# Side-chain recognition between a minibinder and the acyl carrier protein TtuC

The starting design is a helical minibinder of 89 residues, set against the acyl carrier protein TtuC of Teredinibacter turnerae.

Target sequence: MTTVETLEPTITAEDVQQWLAEYIADVLEISESAIDFDTPFHQFGLDSSAVVGLVADLSEWSGVAIGIKSIRKNNSIHALSQFIAAK

Starting binder: SDEEIERILKVIDSGDREAAKQLFRNLQRENRRGIKYSAAFFYIVYLAYKYMGRIPLEKVRELLERAQNPEEEDAVMDELDDIEDELLQ

Predicted starting complex, target first:
């Protein structure tokens, strides 16, 4: 049954986008509706230390091994979510 | 500070992954309350607990000490990227 693996549990880009929006909104204490998916993380007011915490929590939630280098290269919700979903 | 580094190393050396995770969470809370830790500092603590036992304790100490110096930030981050790449195998 080869189709089961492709139907399971792969975290979608949309799942990651929602998680990141909720996470960042909570950290910054702003509305999720204020979260722009193309704004670089540092322009939101997330300092580098907060970004490391985000990577740690995202890795744990997603089960995807995510390094800090990846978030530096994929520095927006949109870019990072696409990167994680391709894993 | 040297005292914070020693506390961190004691927790990492204990082998208690849950305690190390709580240490990381406490550092996150302190940072949000205005005690500023560098990105390198957080990254070191994160890797030490995530890959507990796989990074030599004296390496963790050396990196934490270097991370207190802003001029070392980029070098430490590059070294941590290499270490993480090896561990992510």
């Amino acid at each position: 049954m080869t189709t089961v693996e492709t139907l399971e549990p792969t975290i979608t880009a949309e799942d990651v986008q929602q998680w990141l929006a909720e996470y960042i909104a909570d950290v910054l204490e702003i509305s999720e509706s204020a979260i722009d998916f193309d704004t670089p993380f540092h322009q939101f007011g997330l300092d580098s230390s907060a970004v490391v915490g985000l990577v740690a929590d995202l890795s744990e939630w997603s089960g995807v091994a995510i390094g800090i280098k990846s978030i530096r290269k994929n520095n927006s919700i949109h870019a990072l979510s696409q990167f994680i979903a391709a894993k | 500070s040297d005292e914070e580094i020693e506390r961190i190393l004691k927790v990492i050396d204990s082998g208690d992954r849950e305690a190390a995770k709580q240490l990381f969470r406490n550092l996150q809370r302190e940072n949000r309350r205005g005690i500023k830790y560098s990105a390198a500092f957080f990254y070191i603590v994160y890797l030490a607990y995530k890959y507990m036992g796989r990074i030599p304790l004296e390496k963790v100490r050396e990196l934490l000490e270097r991370a207190q110096n802003p001029e070392e930030e980029d070098a430490v981050m590059d070294e941590l990227d290499d270490i993480e790449d090896e561990l992510l195998q």

All structures and binding effects described here are computed predictions, not measurements.

The binder's helix 3 lays Phe42, Tyr43 and Tyr46 across a largely nonpolar patch that includes target Val52, Ala56 and Ile68. On one flank, helix 2 pairs Lys21 and Arg25 with an acidic edge formed by target Asp57 and Glu60. On the other, acidic residues of helix 5 meet the stretch around target Lys69.

Each variant is compared with its parent sequence, the best design so far. Residues belong to the binder unless marked as the target's.

## 1. Positions 21, 24 and 35

The substitutions are lysine 21 to arginine, phenylalanine 24 to leucine and isoleucine 35 to alanine. Lys21 pairs with target Glu60, Phe24 covers target Gly53 and Ala56, and the loop residue Ile35 has no steady partner. Introduce these, and the prediction is a decline in binding. No reliable arrangement emerges, so contacts cannot explain the loss.

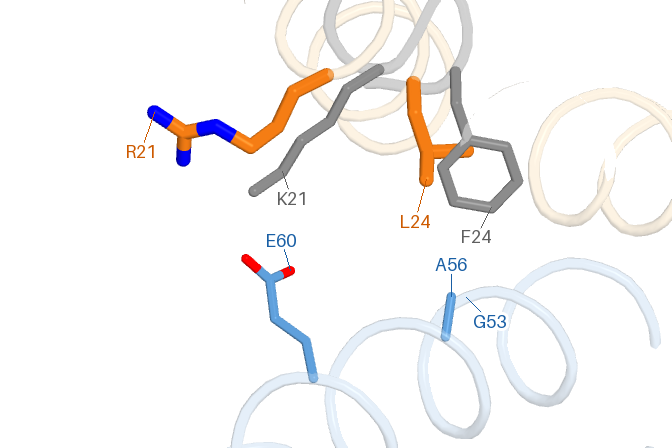
Lysine 21 to arginine and phenylalanine 24 to leucine, old side chains gray and new orange, with target Gly53, Ala56 and Glu60 in blue. Each close-up shows one of several predicted models, with close polar atoms joined by dashes; the text goes by what most predictions agree on, which may be fewer bonds.

## 2. Positions 21, 24 and 50

Lysine 21 to arginine and phenylalanine 24 to leucine return, joined by lysine 50 to methionine on helix 3, where Lys50 grazes target Ser59. This variant's predicted affinity increases greatly, and it becomes the parent sequence.

Arg21 bridges target Asp57 and Glu60, Leu24 meets target Val52, and Met50 rests on target Ala65. Arginine's broad charged group suits neighboring carboxylates, and methionine suits a nonpolar partner. The contrast with variant 1 suggests that gaining Met50, keeping Ile35, or both, matters.

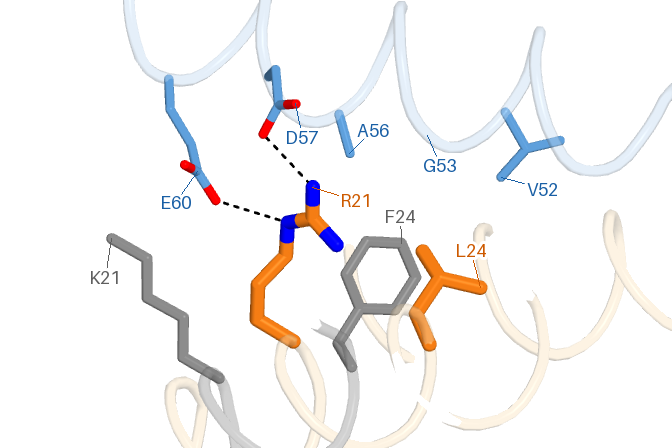
Lysine 21 to arginine and phenylalanine 24 to leucine, with target Val52, Asp57 and Glu60.

## 3. Positions 21, 24, 28 and 31

Helix 2 takes arginine 21 to lysine, leucine 24 to phenylalanine, glutamine 28 to glutamate and asparagine 31 to lysine. Gln28 hydrogen-bonds to the backbone of target Ser49, and Asn31 to target Asp47. With these in place, the binder is predicted to underperform its parent badly. Its placement is uncertain; losing Arg21's salt bridges may contribute.

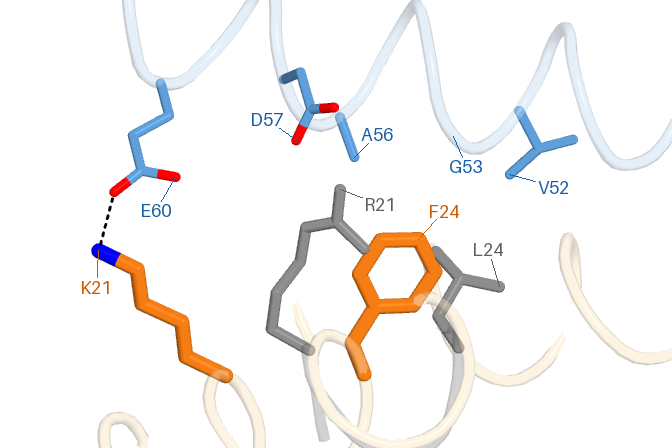
Arginine 21 to lysine and leucine 24 to phenylalanine, with target Val52, Asp57 and Glu60.

## 4. Positions 21, 24, 28 and 31 again

The same contacts are at stake in arginine 21 to methionine, leucine 24 to phenylalanine, glutamine 28 to glutamate and asparagine 31 to glutamine. Computed binding after these substitutions is much weaker, with no dependable complex. Methionine cannot form salt bridges, though its effect is not isolated.

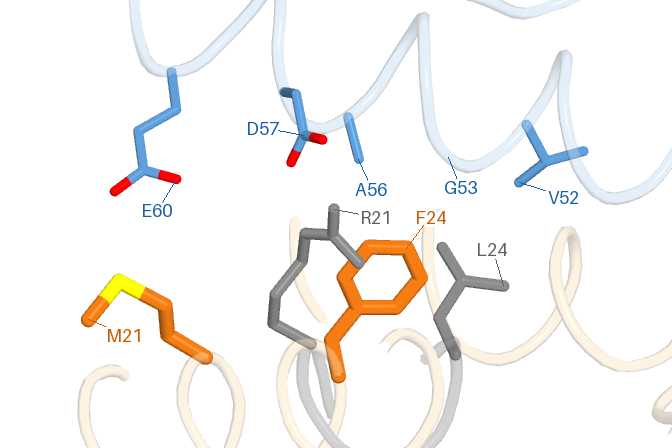
Arginine 21 to methionine and leucine 24 to phenylalanine, with target Val52, Asp57 and Glu60.

## 5. Positions 28, 31, 46 and 84

Glutamine 28 to valine and asparagine 31 to glutamate accompany tyrosine 46 to asparagine and glutamate 84 to serine. Tyr46 lies among target Val52, Val55, Ala56, Ile68 and Ile71; Glu84 hydrogen-bonds to the backbone of target Ile68 and Lys69. If tested, this variant should come out far behind its parent. It finds no clear seat, plausibly because asparagine and serine are too short to replace those contacts.

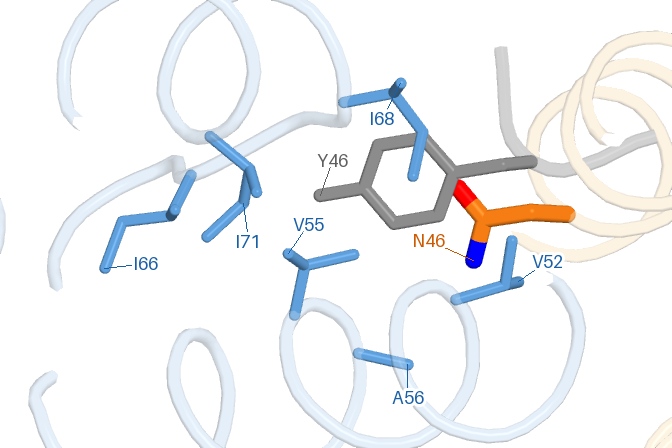
Tyrosine 46 to asparagine, with target Val52, Val55, Ile68 and Ile71.

## 6. Positions 39 and 77

Alanine 39 to histidine comes with methionine 77 to glutamate. Ala39 brushes target Ser48, and Met77 lies against target Arg72. With these, the modelled binder appears to bind much less tightly. Its position is unresolved, so the cause is unclear, but placing an acid near an arginine evidently guarantees nothing.

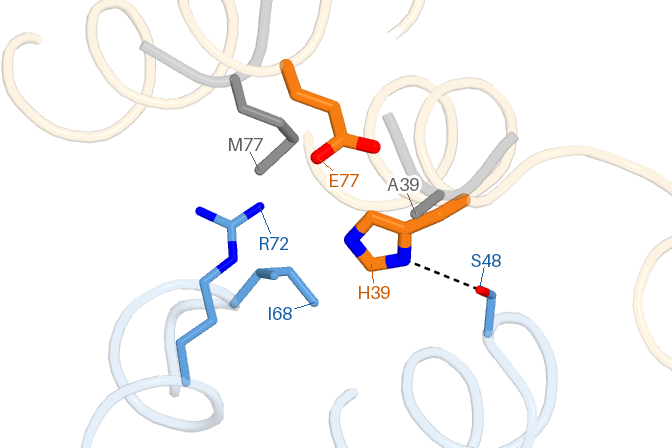
Alanine 39 to histidine and methionine 77 to glutamate, with target Ser48 and Arg72.

## 7. Positions 4, 31, 39 and 43

This variant combines glutamate 4 to valine, asparagine 31 to lysine, alanine 39 to histidine and tyrosine 43 to leucine. Glu4 lies outside the interface, while Tyr43 touches target Val52, Ile68, Ile71 and Arg72. Introduce these, and what you get is a predicted improvement in binding. All are carried forward.

His39 hydrogen-bonds to target Ser48, Leu43 retains contact with target Ile68, Lys31 skims target Asp47, and Val4 stays clear. Tyr49 now meets target Ala56, while Leu24 eases off target Val52. The new hydrogen bond may help, and the tolerance of His39 casts suspicion on Glu77 in variant 6.

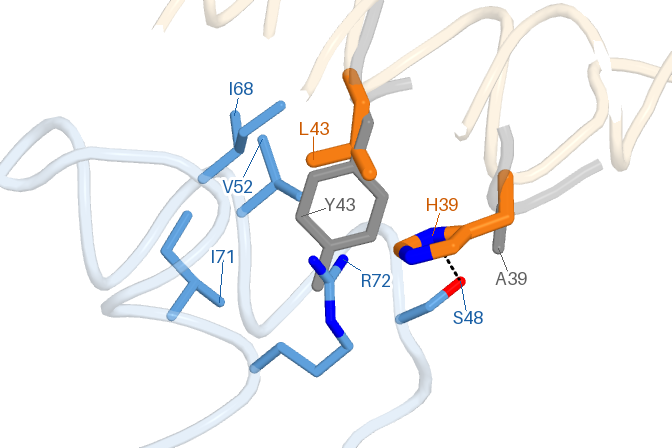
Tyrosine 43 to leucine and alanine 39 to histidine, with target Ser48, Val52 and Ile68.

## 8. Positions 28 and 78

Glutamine 28 to glutamate alters a partner of target Ser49, and aspartate 78 to alanine a residue without steady target contact. The variant's computed affinity increases, making it the parent sequence.

Glu28 lies against target Ser49 and Ala50, Ala78 stays clear, and Tyr46 adds packing against target Ile66. Glu28 also approaches the like charge of target Asp47, so the contacts do not fully explain the gain.

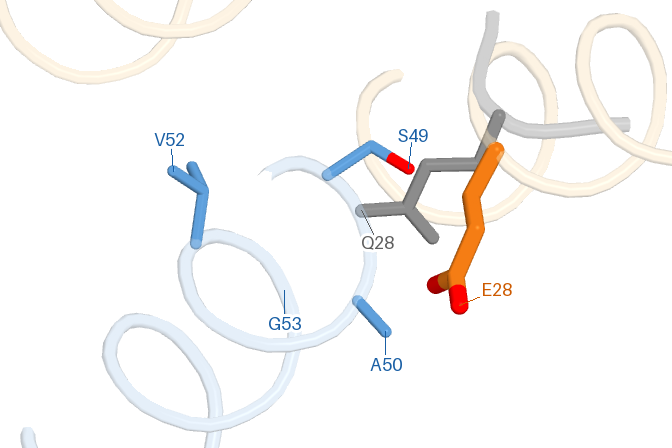
Glutamine 28 to glutamate, with target Ser49 and Ala50.

## 9. Positions 39, 42 and 81

Histidine 39 to arginine, phenylalanine 42 to leucine and aspartate 81 to serine alter the respective partners of target Ser48, Ser49 and Arg72. With these in place, the binder is expected to fall far short of its parent.

Arg39 only grazes target Ser48, Leu42 touches both target serines, and Ser81 hydrogen-bonds to target Lys69. Losing His39's hydrogen bond and Asp81's salt bridge probably outweighs these contacts.

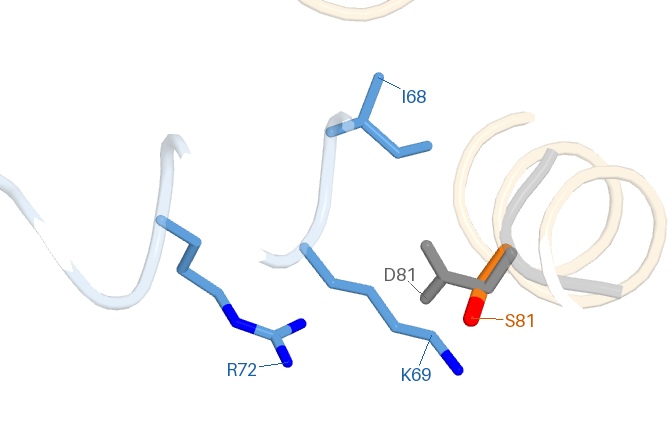
Aspartate 81 to serine, with target Lys69 and Arg72.

## 10. Positions 28, 42, 80 and 84

Glutamate 28 to serine and phenylalanine 42 to valine alter neighbors of target Ser49; leucine 80 to phenylalanine and glutamate 84 to histidine alter neighbors of target Ile68. Predicted binding afterward is far weaker, and the geometry is uncertain. Histidine may be unable to reproduce Glu84's hold on the target backbone.

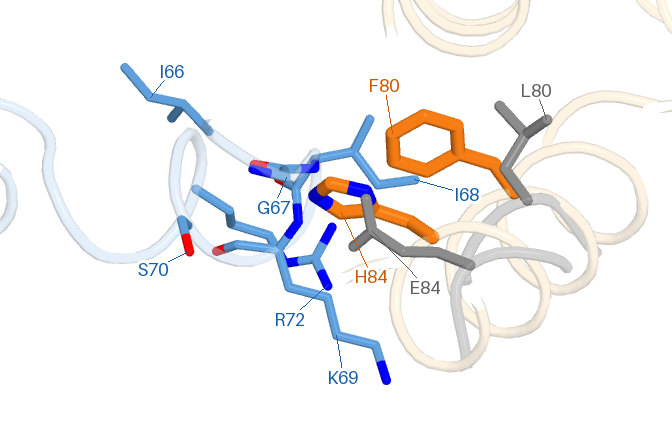
Glutamate 84 to histidine and leucine 80 to phenylalanine, overlaid on the parent's pose, with target Ile68 and Lys69.

## 11. Positions 21, 24 and 50

Here the substitutions are arginine 21 to glutamate, leucine 24 to phenylalanine and methionine 50 to phenylalanine. Arg21 pairs with target Asp57, Leu24 brushes target Val52, and Met50 touches target Ala65. With these, the modelled binder appears to hold far less tightly.

The binder shifts: Phe50 occupies the nonpolar patch, Phe24 and Glu21 move toward target Ser49, and Arg25 loses target Asp57. Repulsion from the acidic edge and added bulk could both displace it.

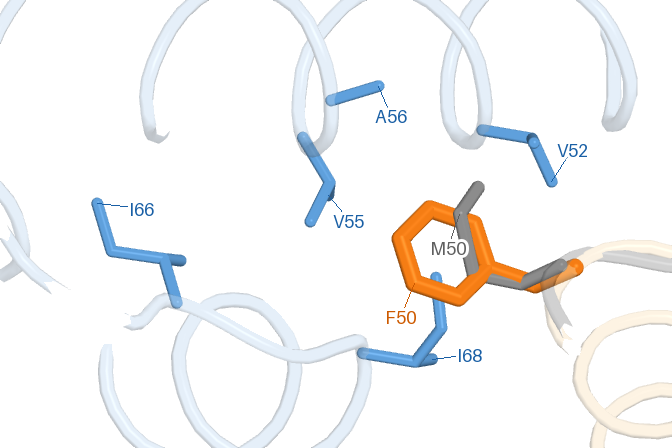
Methionine 50 to phenylalanine, the parent overlaid on the new pose, with target Val52, Val55 and Ile68.

## 12. Positions 25, 42 and 84

Arginine 25 to methionine, phenylalanine 42 to methionine and glutamate 84 to arginine alter the partners of target Asp57, Ser49 and the Ile68–Lys69 backbone. If tested, this variant should trail its parent by a wide margin. No trustworthy complex results. A lost salt bridge and a positive charge near target Lys69 are plausible causes.

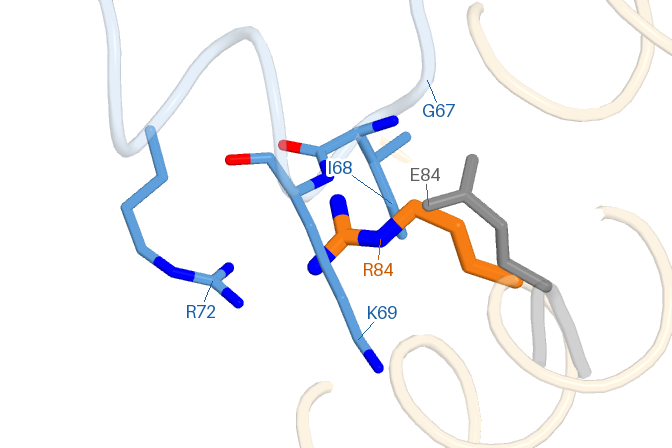
Glutamate 84 to arginine, overlaid on the parent's pose, with target Ile68 and Lys69.

## 13. Positions 21 and 49

Arginine 21 to lysine and tyrosine 49 to arginine replace residues that both rest on target Ala56. Introduce them, and the result is a steep predicted decline in binding.

Arg49 gains a salt bridge to target Glu60, but Lys21 scarcely reaches target Asp57. Positive charge alone seems insufficient; arginine's reach at 21, tyrosine's packing at 49, or both, may be needed.

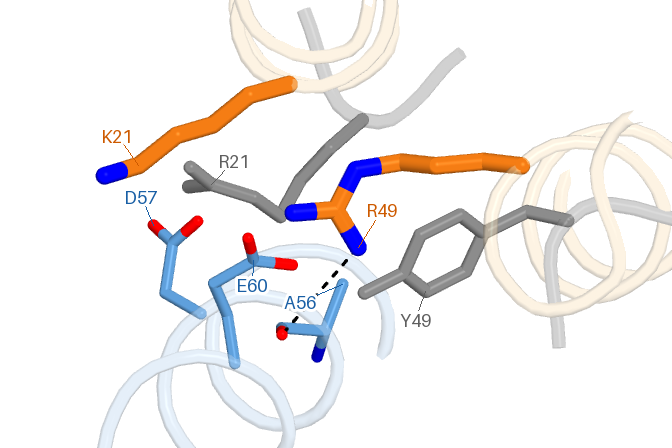
Arginine 21 to lysine and tyrosine 49 to arginine, with target Ala56, Asp57 and Glu60.

## 14. Positions 31, 77 and 85

Lysine 31 to arginine joins methionine 77 to leucine and aspartate 85 to phenylalanine. In the current parent, Lys31 pairs with target Asp47, Met77 grazes target Arg72, and Asp85 pairs with target Lys69. The variant's predicted affinity is roughly maintained, and the parent stays.

Arg31 keeps the salt bridge and hydrogen-bonds to target Ser49, while Leu77 and Phe85 make no lasting contact. Either Asp85's bridge matters little, or gains offset losses.

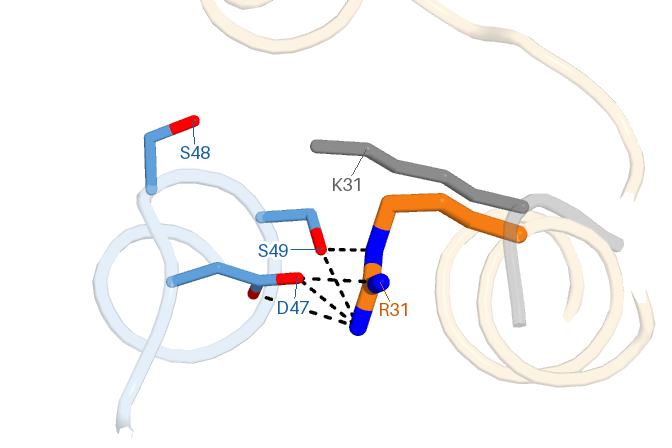
Lysine 31 to arginine, with target Asp47 and Ser49.

## 15. Positions 39, 46 and 81

Histidine 39 to threonine, tyrosine 46 to asparagine and aspartate 81 to leucine affect contacts with target Ser48, the nonpolar patch and target Arg72. With these in place, the binder is predicted to underperform its parent severely. As in variant 5, no orientation is convincing, consistent with a need for the central ring.

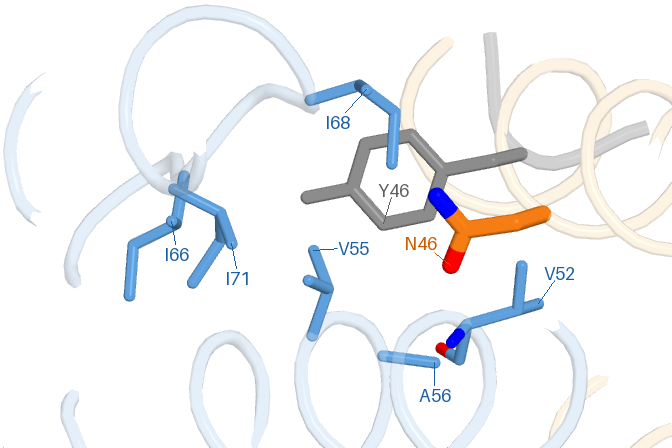
Tyrosine 46 to asparagine, with target Val52, Ala56, Ile66 and Ile68.

## 16. Positions 31, 42 and 81

Lysine 31 to methionine, phenylalanine 42 to methionine and aspartate 81 to asparagine change the partners of target Asp47, Ser49 and Arg72. Computed binding after these substitutions is much weaker, without a well-defined complex. Removing salt bridges on both flanks may be responsible, as may losing Phe42.

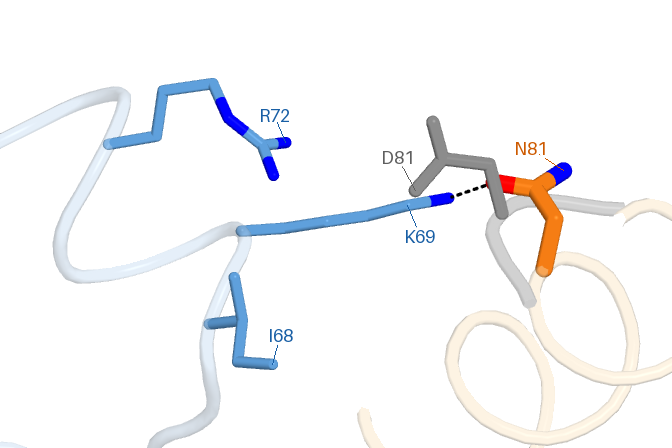
Aspartate 81 to asparagine, with target Lys69 and Arg72.

## 17. Positions 42, 80 and 84

Phenylalanine 42 to leucine, beside target Ser49, accompanies leucine 80 to isoleucine and glutamate 84 to valine, beside target Ile68. If tested, this variant should come out far behind its parent. Its docking is uncertain. Valine's side chain cannot accept hydrogen bonds from the target backbone, a likely part of the loss.

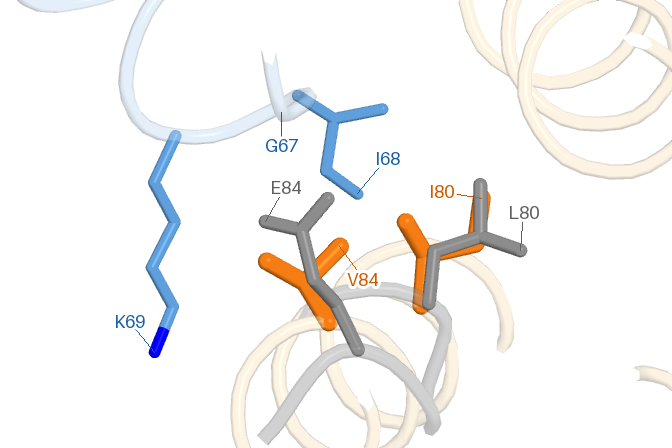
Glutamate 84 to valine and leucine 80 to isoleucine, overlaid on the parent's pose, with target Gly67, Ile68 and Lys69.

## 18. Positions 21 and 43

Arginine 21 to glutamate and leucine 43 to tyrosine change the partners of target Asp57 and Ile68. With these, the modelled binder appears to bind far less tightly.

It sits differently, with Glu21 against target Ser49 and Tyr43 against target Ile68 and Arg72. Earlier parents accommodate Tyr43, so the charge reversal is the likelier cause.

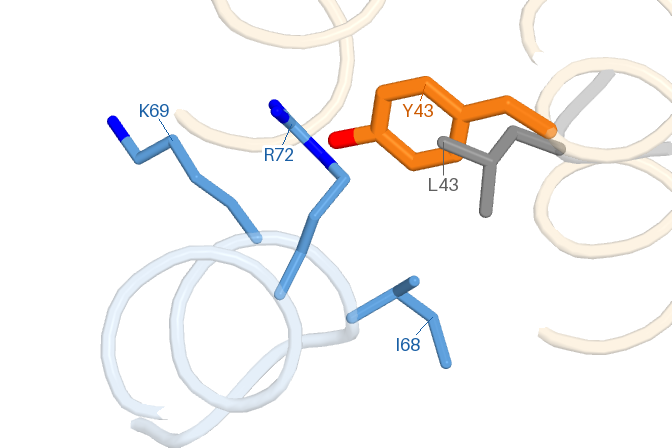
Leucine 43 to tyrosine, the parent overlaid on the new pose, with target Ile68 and Arg72.

## What TtuC asks of a binder

The best design is variant 8, which accumulates the substitutions of variants 2, 7 and 8. It is predicted to bind far better than the start, through a confidently modelled interface.

Final binder: SDEVIERILKVIDSGDREAARQLLRNLEREKRRGIKYSHAFFLIVYLAYMYMGRIPLEKVRELLERAQNPEEEDAVMAELDDIEDELLQ

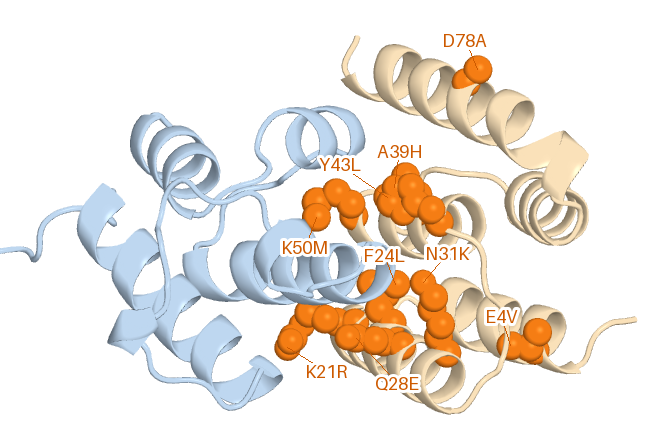
The final complex, target pale blue and binder pale orange, with side chains that differ from the start as orange spheres.

Because every substitution arrives with others, preferences at single positions remain inferences. At the center, the predictions favor a large aromatic residue: Tyr46 covers the target's nonpolar patch and hydrogen-bonds to the backbone of target Ile66. Leu43, Leu47, Tyr49 and Met50 extend the packing, while His39 and Phe42 engage target Ser48 and Ser49.

On the flanks they favor complementary charge. Arg21 and Arg25 face target Asp57, and lysine or arginine at 31 faces target Asp47. Opposite them, Asp81 pairs with target Arg72, and Glu84 holds the backbone of target Ile68 and Lys69. Asp85 seems more replaceable.

The predictions disfavor variants that shorten or reverse the charged side chain at 21, shrink Tyr46, remove the carboxylate at 81 or 84, or replace Phe42 with an aliphatic residue.